Target, a solute-binding protein family 5 domain-containing protein from Xanthobacter autotrophicus: MVQFEAHHQRLSREAPASSQGRVSEAKASGFAERAVEGVRVLTLRRDVTWTDGVQTAAIDALLIGPDASFSVVSDADDPADAQADFAQFLPRLIDLVLQTR

Starting binder, a nanobody (VHH): EVQLQASGGGLVQAGGSLRLSCAASGRISRNAIMAWFRQAPGKEREFVTAISLGGGKTSYTDSVKGRFTISRDNAKNTVYLEMNSLKPEDTAVYYCATALIYSWELAKREGLYDYWGQGTQVTVSS

Here is the predicted structure of the unmutated complex.
Amino acid sequence: MVQFEAHHQRLSREAPASSQGRVSEAKASGFAERAVEGVRVLTLRRDVTWTDGVQTAAIDALLIGPDASFSVVSDADDPADAQADFAQFLPRLIDLVLQTR
Amino acid sequence: EVQLQASGGGLVQAGGSLRLSCAASGRISRNAIMAWFRQAPGKEREFVTAISLGGGKTSYTDSVKGRFTISRDNAKNTVYLEMNSLKPEDTAVYYCATALIYSWELAKREGLYDYWGQGTQVTVSS
Repeated sequence: MVQFEAHHQRLSREAPASSQGRVSEAKASGFAERAVEGVRVLTLRRDVTWTDGVQTAAIDALLIGPDASFSVVSDADDPADAQADFAQFLPRLIDLVLQTR
Repeated sequence: EVQLQASGGGLVQAGGSLRLSCAASGRISRNAIMAWFRQAPGKEREFVTAISLGGGKTSYTDSVKGRFTISRDNAKNTVYLEMNSLKPEDTAVYYCATALIYSWELAKREGLYDYWGQGTQVTVSS
């Protein structure tokens, strides 16, 4: 958990430079962990302001299964949409983690 | 909801070219992945190529590298598959698909993709 949080806080601080100026600001918050069907699901919310003035929100997630782990991002202009997409598709993401060897 | 319309298939002689299009409607993430899969008669559906809409990263299955090119037009929410030097083994129904949940490491996995077009037939005669 601590390494996941620190990693994403660092990525958010560095986003303006790493995006080659396309991102003006990024902020990571809301770090959480839960278990679903034996898969650890680590999440955070990332808010991005782009240099064209657009604001987007993402859910960054790390899904850790017994044999594999995957990083995923649910990204949308509206934070509610990013969360809804993540919640809608989480069961299939869990299946992918459990089926991957 | 997202709806996908695949088009551009047809009958072509070996060595020929075709251009497939996949137009998406509905809400598409800035960071969506769009992909082409194909299914030949009697075979399982297989990954062909994918592109990330946000960064333009591309991936190709080995058998099409150098012959197929995926590209995007984000203003139209459309991806294209330019198929050159076509071979009889490229004969298949080509399906476009999109994933709103981004994971490039899973881009070749059929199960990542939430929305699928109805497919377009490509037939390459010898």

The site on the target was a strand, Phe70 to Ala76, beside a helical face bearing Phe89, Leu93 and Leu96. Its hydrophobic middle was bordered by Arg92 and by an acidic patch of Asp75, Asp77, Asp81 and Asp85. The nanobody laid CDR3 across strand and helix, while CDR1 met the acids. Numbering runs sequentially along each chain, not by an antibody scheme. All structures and binding outcomes here were computed, not measured.

The first mutant combined Y102V and Y115V in CDR3. Binder Tyr102 had rested against target Val73 and shared a backbone hydrogen bond with it, while binder Tyr115 lay on target Phe89. Relative to the starting design, the pair made the predicted interaction weaker. Val102 kept only the backbone bond, and Val115 found no lasting contact. Lost aromatic surface may have mattered, though the two changes could not be separated.

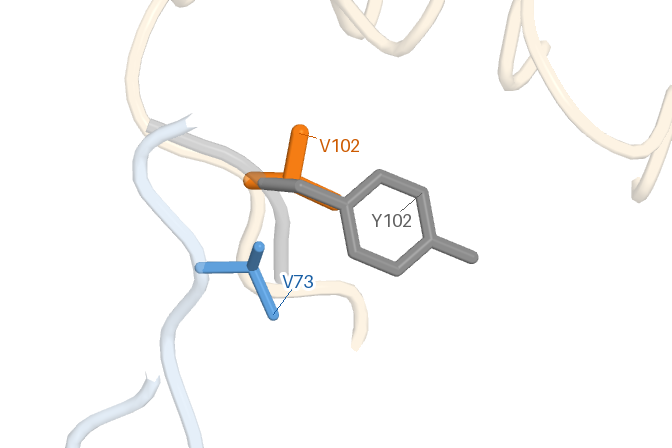
Y102V beside target Val73, with the old side chain gray, the new one orange and target residues blue. The close-ups each come from a single predicted structure, whose polar contacts are dashed; the text counts only contacts that most of the models share.

The next mutant paired Y102V with L106T, replacing a CDR3 leucine that touched target Phe70. The predicted outcome for engagement of the target was a large loss. Here Val102 retained both kinds of contact with target Val73, and Thr106 reached target Phe70 and Leu96. The contacts did not explain the loss, although a polar threonine may have suited that oily patch poorly.

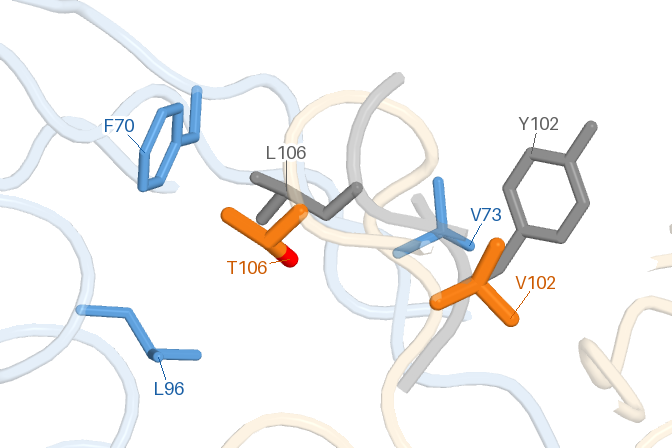
Y102V and L106T with target Phe70, Val73 and Leu96.

L100A and D114L came together in CDR3. Leu100 had only grazed target Val73, Asp85 and Phe89, whereas Asp114 lay against target Phe89 and formed a salt bridge with target Arg92. Swapped into the running best, these changes impaired predicted binding. Ala100 remained marginal, and Leu114 kept the Phe89 contact without the bridge. Giving up a charge pair for no new packing was a plausible cost.

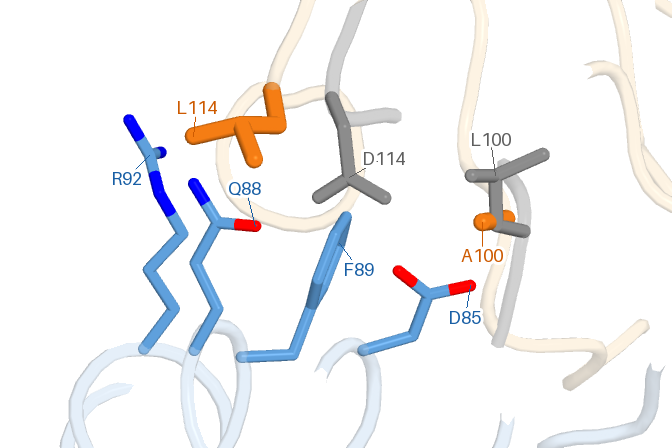
D114L and L100A with target Asp85, Gln88, Phe89 and Arg92.

R109D and Y115D placed acids in CDR3, where Arg109 had brushed target Leu96 and Thr100 and Tyr115 had covered target Phe89. The modelled interaction became much weaker than that of the running best. Asp109 scarcely reached Leu96, and Asp115 held no steady contact. Carboxylates are costly to strip of water, and probably made poor neighbors for this part of the helix.

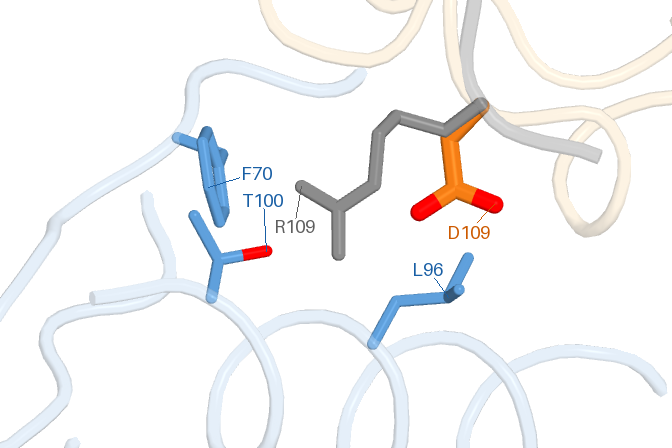
R109D near target Phe70, Leu96 and Thr100.

R30Q, G54P and I101F changed one residue in each CDR. Arg30 had formed a salt bridge with target Asp77, Gly54 had no stable contact, and Ile101 sat among target Val72, Ser74, Asp85, Phe89 and Leu93. The outcome was a large loss in predicted engagement. The binder could not be placed reliably, so no new contacts could be read. A phenyl ring may have crowded position 101, but either other change could have contributed.

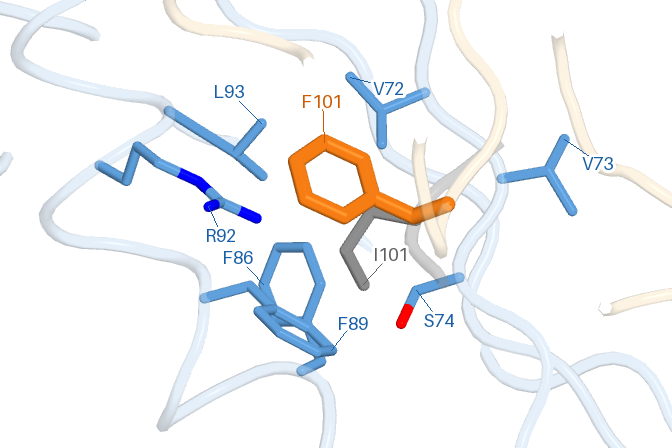
I101F amid target Val72, Ser74, Phe86, Phe89 and Leu93.

S29P replaced a CDR1 serine that hydrogen-bonded to the backbone of target Asp75. Introduced into the running best, it boosted predicted binding and was carried forward. Pro29 only skimmed target Asp75 and Asp85, so its direct contacts did not account for the gain. Proline restricts the backbone, and may have steadied CDR1 in a useful shape.

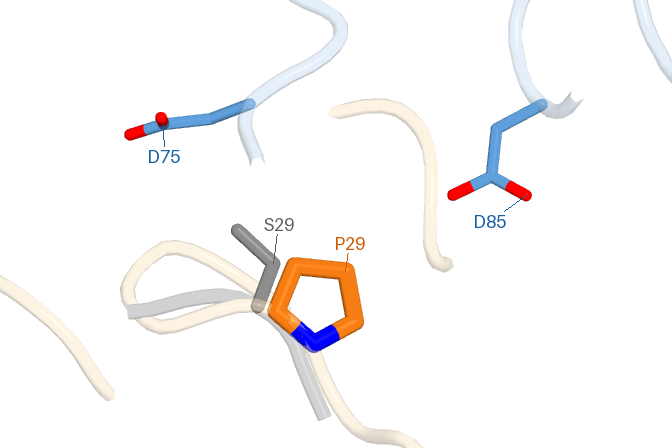
S29P near target Asp75 and Asp85.

L100A was then made alone, in a running best whose Leu100 leaned on target Phe89. It left the predicted interaction about as strong as before. Ala100 touched target Asp85 and Phe89, while binder Arg109 and Tyr115 lost their packing on the helix. The long leucine seemed dispensable, which pointed tentatively to D114L as the cost in the earlier pairing. The alanine was not kept.

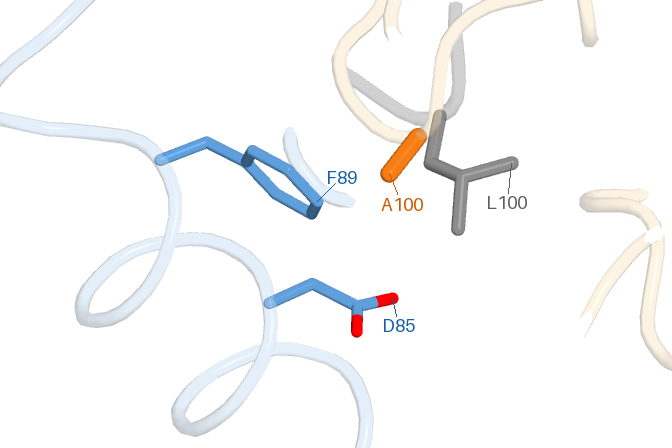
L100A with target Asp85 and Phe89.

R30K, G111F and Y113T altered the binder's salt-bridge partner for target Asp77 and two CDR3 residues that lightly touched target Arg92, with Gly111 also near target Leu96. Their predicted effect on engagement was a large loss. The binder shifted, and Lys30 settled on target Trp50, Val54 and Thr56, pairing with target Asp52. Phe111 found no steady partner, and Thr113 remained peripheral. The move seemed to cost central packing, including that of binder Leu100 on target Phe89.

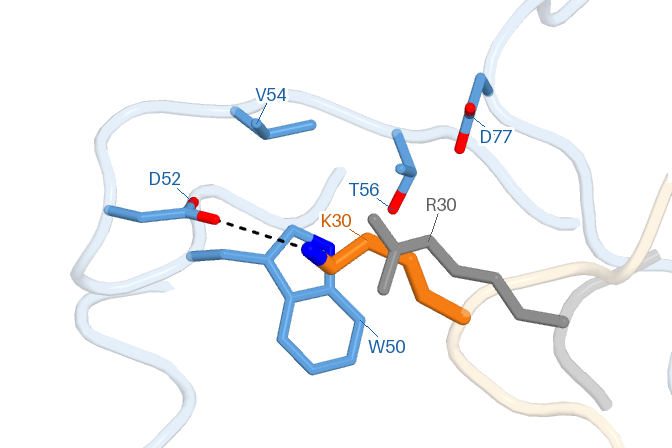
R30K with target Trp50, Asp52, Val54, Thr56 and Asp77.

I101W and S103H changed the isoleucine between the target's strand and helix, along with a CDR3 serine that touched target Val72 and hydrogen-bonded to the backbone of target Ser71. In the running best, they severely impaired predicted binding. No trustworthy arrangement of the complex emerged. As with the mutant carrying Phe101, the likely difficulty was fitting rings into a confined space.

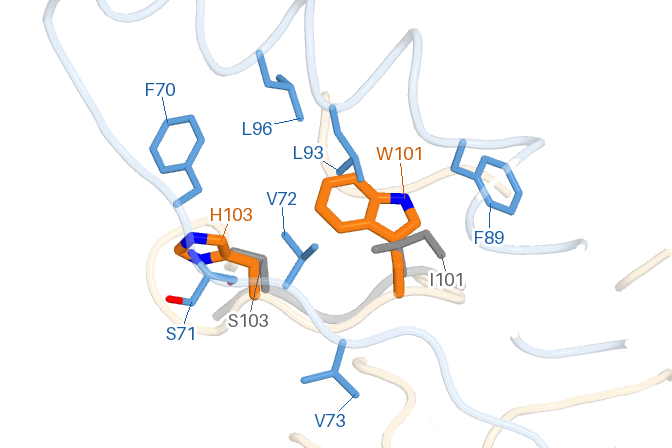
I101W and S103H with target Phe70, Ser71, Val72, Phe89 and Leu93.

Y102R and S103R replaced the binder residues lying along target Ser71, Val72 and Val73. Compared with the running best, the computed interaction was far weaker. Arg102 kept its Val73 contacts and added a salt bridge to target Asp75, and Arg103 hydrogen-bonded to Ser71, but binder Glu105 let go of target Phe70 and Ser71. The long arginines may have disturbed the fit along the strand more than their polar contacts could repay.

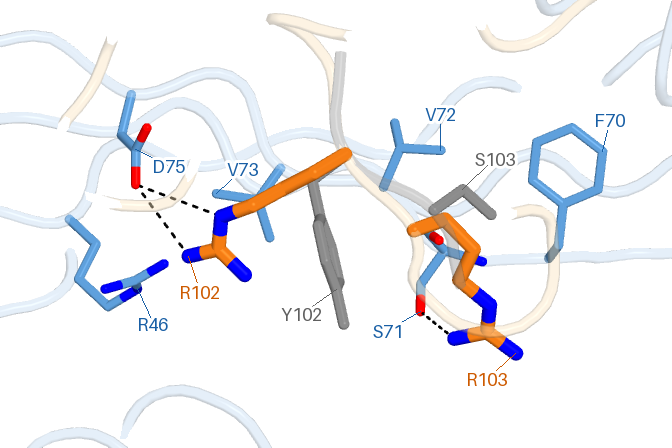
Y102R and S103R with target Phe70, Ser71, Val72, Val73 and Asp75.

G111N and Y115R replaced the binder glycine near target Arg92 and Leu96 and the tyrosine on target Phe89. The expected result for engagement was a loss. Asn111 gained packing on Leu96 and a hydrogen bond from its backbone to Arg92. Arg115, however, made no lasting contact, and binder Leu100 also came off Phe89. Uncovering that ring perhaps outweighed the gains.

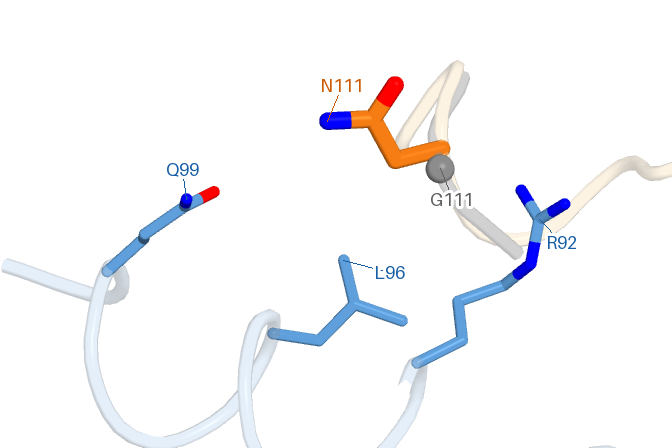
G111N with target Arg92, Leu96 and Gln99.

I101N and R109F changed the binder's central isoleucine and an arginine that now rested on target Leu96. Placed in the running best, they reduced predicted binding. Asn101 touched target Val72 and Leu93 and hydrogen-bonded to the backbone of target Asp85, but no longer packed against target Phe89. Phe109 lay on target Leu96 and Thr100. Burying an amide in a hydrophobic hollow was the likelier penalty.

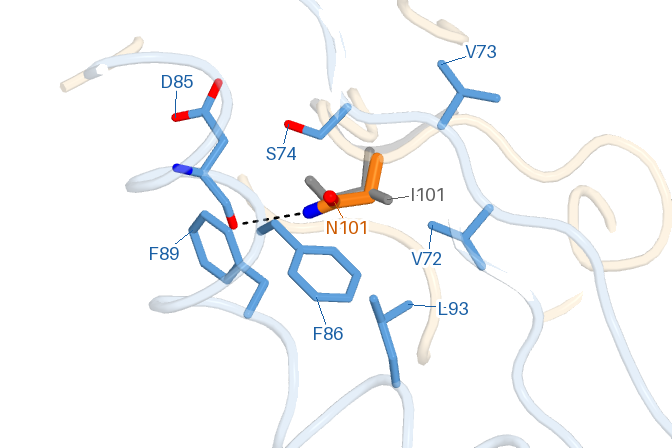
I101N among target Val72, Ser74, Asp85, Phe89 and Leu93.

R27K, I101K and Y115L followed. Arg27 in CDR1 had formed salt bridges with target Asp81 and Asp85, and Ile101 and Tyr115 had both touched target Phe89. Against the running best, the predicted interaction was much weaker. Lys27 and Leu115 lacked stable contacts, while Lys101 met Phe89 and hydrogen-bonded to target Ser74. Binder Arg30 also lost target Asp77. Broken CDR1 bridges and a charge in the hollow could each have contributed.

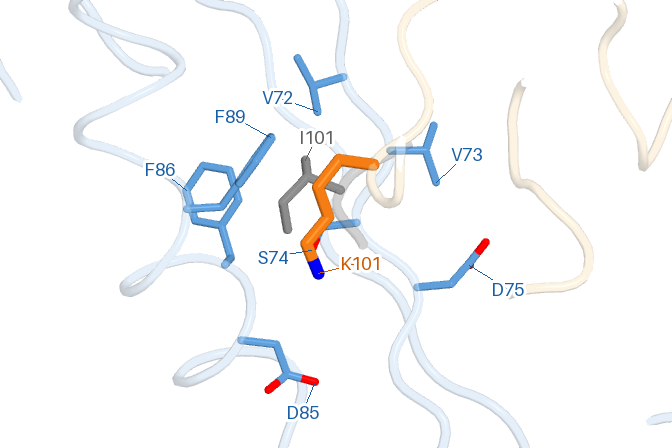
I101K among target Val72, Ser74, Asp75, Asp85 and Phe89.

S103N and Y113S changed the binder serine beside target Ser71 and Val72 and the tyrosine that brushed target Arg92. The outcome for modelled engagement was a large loss. Asn103 preserved the serine's contacts, and Ser113 held none. Binder Glu105 lost target Phe70 and Ser71, and binder Arg30 traded target Asp77 for Asp52. The longer side chain at 103 may have nudged the loop, or Tyr113 may have supported its shape.

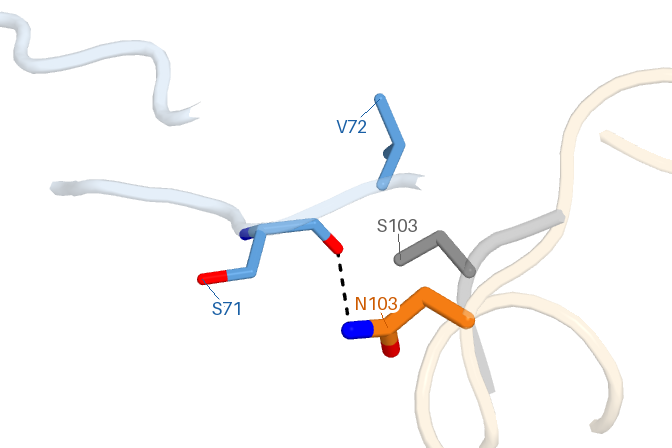
S103N with target Ser71 and Val72.

S103V and D114N replaced that same serine and the binder aspartate that touched target Phe89 and paired with target Arg92. Swapped into the running best, they improved predicted binding, and both were carried forward. Val103 gave up the hydrogen bond and nestled against target Phe70 and Val72, while Asn114 kept only the Phe89 contact. Binder Leu106 gained target Leu96, and binder Arg109 bonded to target Gln99. A short, nonpolar residue probably suited position 103, though neither change was tested alone.

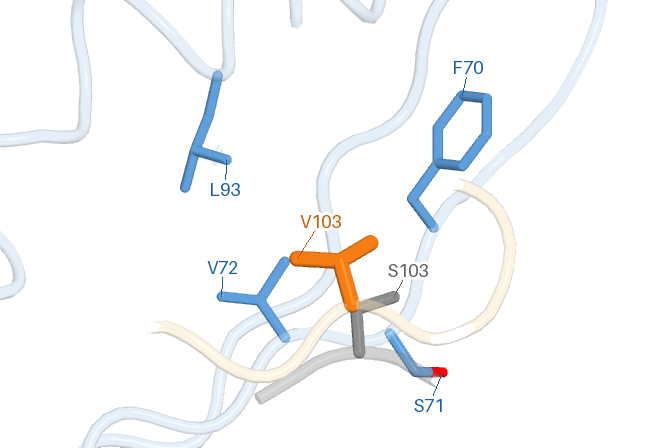
S103V with target Phe70, Ser71, Val72 and Leu93.

Y102V was next made by itself, at the tyrosine that lay on target Val73 and bonded to its backbone. The predicted interaction became far weaker than in the running best. Val102 kept the backbone bond but lost the packing. This isolated a preference for tyrosine over valine, yet packing was an incomplete explanation, since an earlier Val102 mutant had kept it and still fared badly. The ring may also have helped shape CDR3.

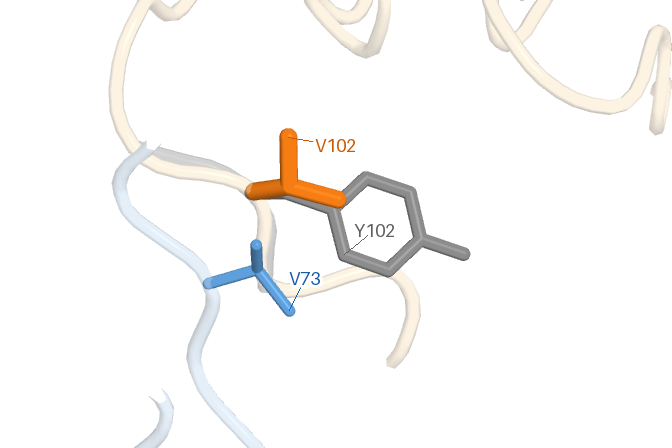
Y102V next to target Val73.

I101V, G111E and N114L were combined in CDR3. Ile101 now touched target Ser74, Asp85 and Phe89, Gly111 grazed target Arg92 and Leu96, and Asn114 lay on Phe89. The predicted outcome for engagement was an improvement, and all three were kept. Val101 held the isoleucine's contacts and regained target Val72. Glu111 lay on Leu96 and bonded through its backbone to Arg92, and Leu114 spread over target Gln88, Phe89 and Arg92. Binder Ala99 also reached Phe89 and binder Tyr115 bonded to Gln88, although binder Tyr102 lost its packing on target Val73. Broader coverage of the helix was the likely benefit, with no single change isolated. Leu114 had earlier appeared in a losing mutant, so its value probably depended on its neighbors.

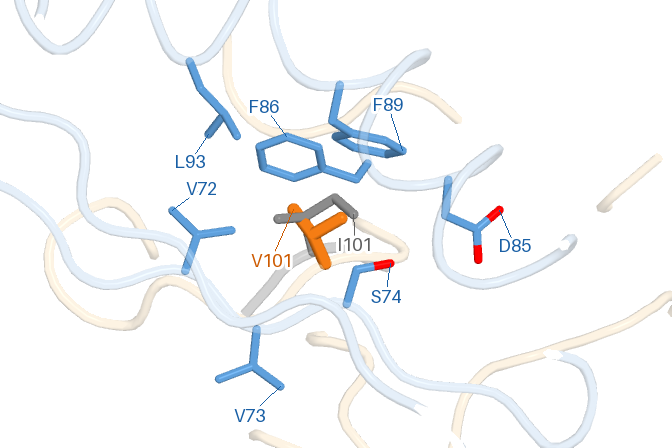
I101V among target Val72, Ser74, Asp85, Phe89 and Leu93.

This mutant was the best overall, with a confidently modelled interface and far better predicted binding than the start. It differed from the start by S29P, I101V, S103V, G111E and D114L.

Final binder: EVQLQASGGGLVQAGGSLRLSCAASGRIPRNAIMAWFRQAPGKEREFVTAISLGGGKTSYTDSVKGRFTISRDNAKNTVYLEMNSLKPEDTAVYYCATALVYVWELAKREELYLYWGQGTQVTVSS

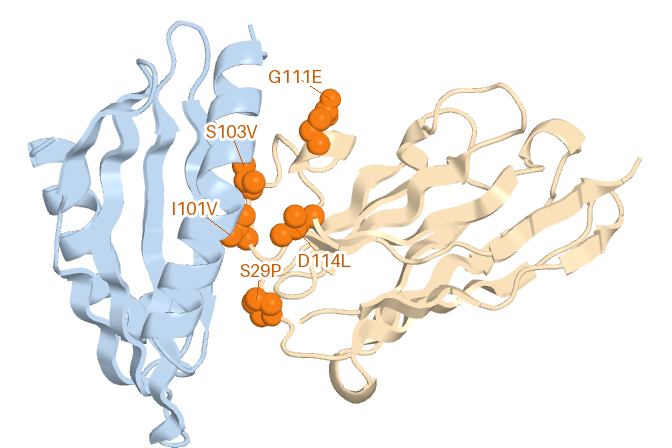
The final complex, with the target pale blue, the binder pale orange and the side chains that differ from the start shown as orange spheres.

Taken together, the predictions favored a CDR3 that fitted compact hydrophobic side chains between the target's strand and helix. Valine or isoleucine served at binder position 101, and valine at 103 joined Leu106 against target Phe70. Binder position 102 supplied a backbone bond to target Val73 and did best as tyrosine. Along the helix, the favored design covered target Gln88, Phe89, Arg92 and Leu96 with Leu100, Arg109, Glu111, Leu114 and Tyr115, although alanine was tolerated at 100. In CDR1, the predictions favored Pro29, with Arg27 and Arg30 facing the target's acidic patch.

The changes to avoid, judged mostly from combined mutants, were aromatic, polar or charged residues at binder position 101, longer side chains at 103, and replacement of the CDR1 arginines or of Tyr102, Tyr113 or Tyr115. A new hydrogen bond or salt bridge was not enough to improve predicted binding when the surrounding fit suffered.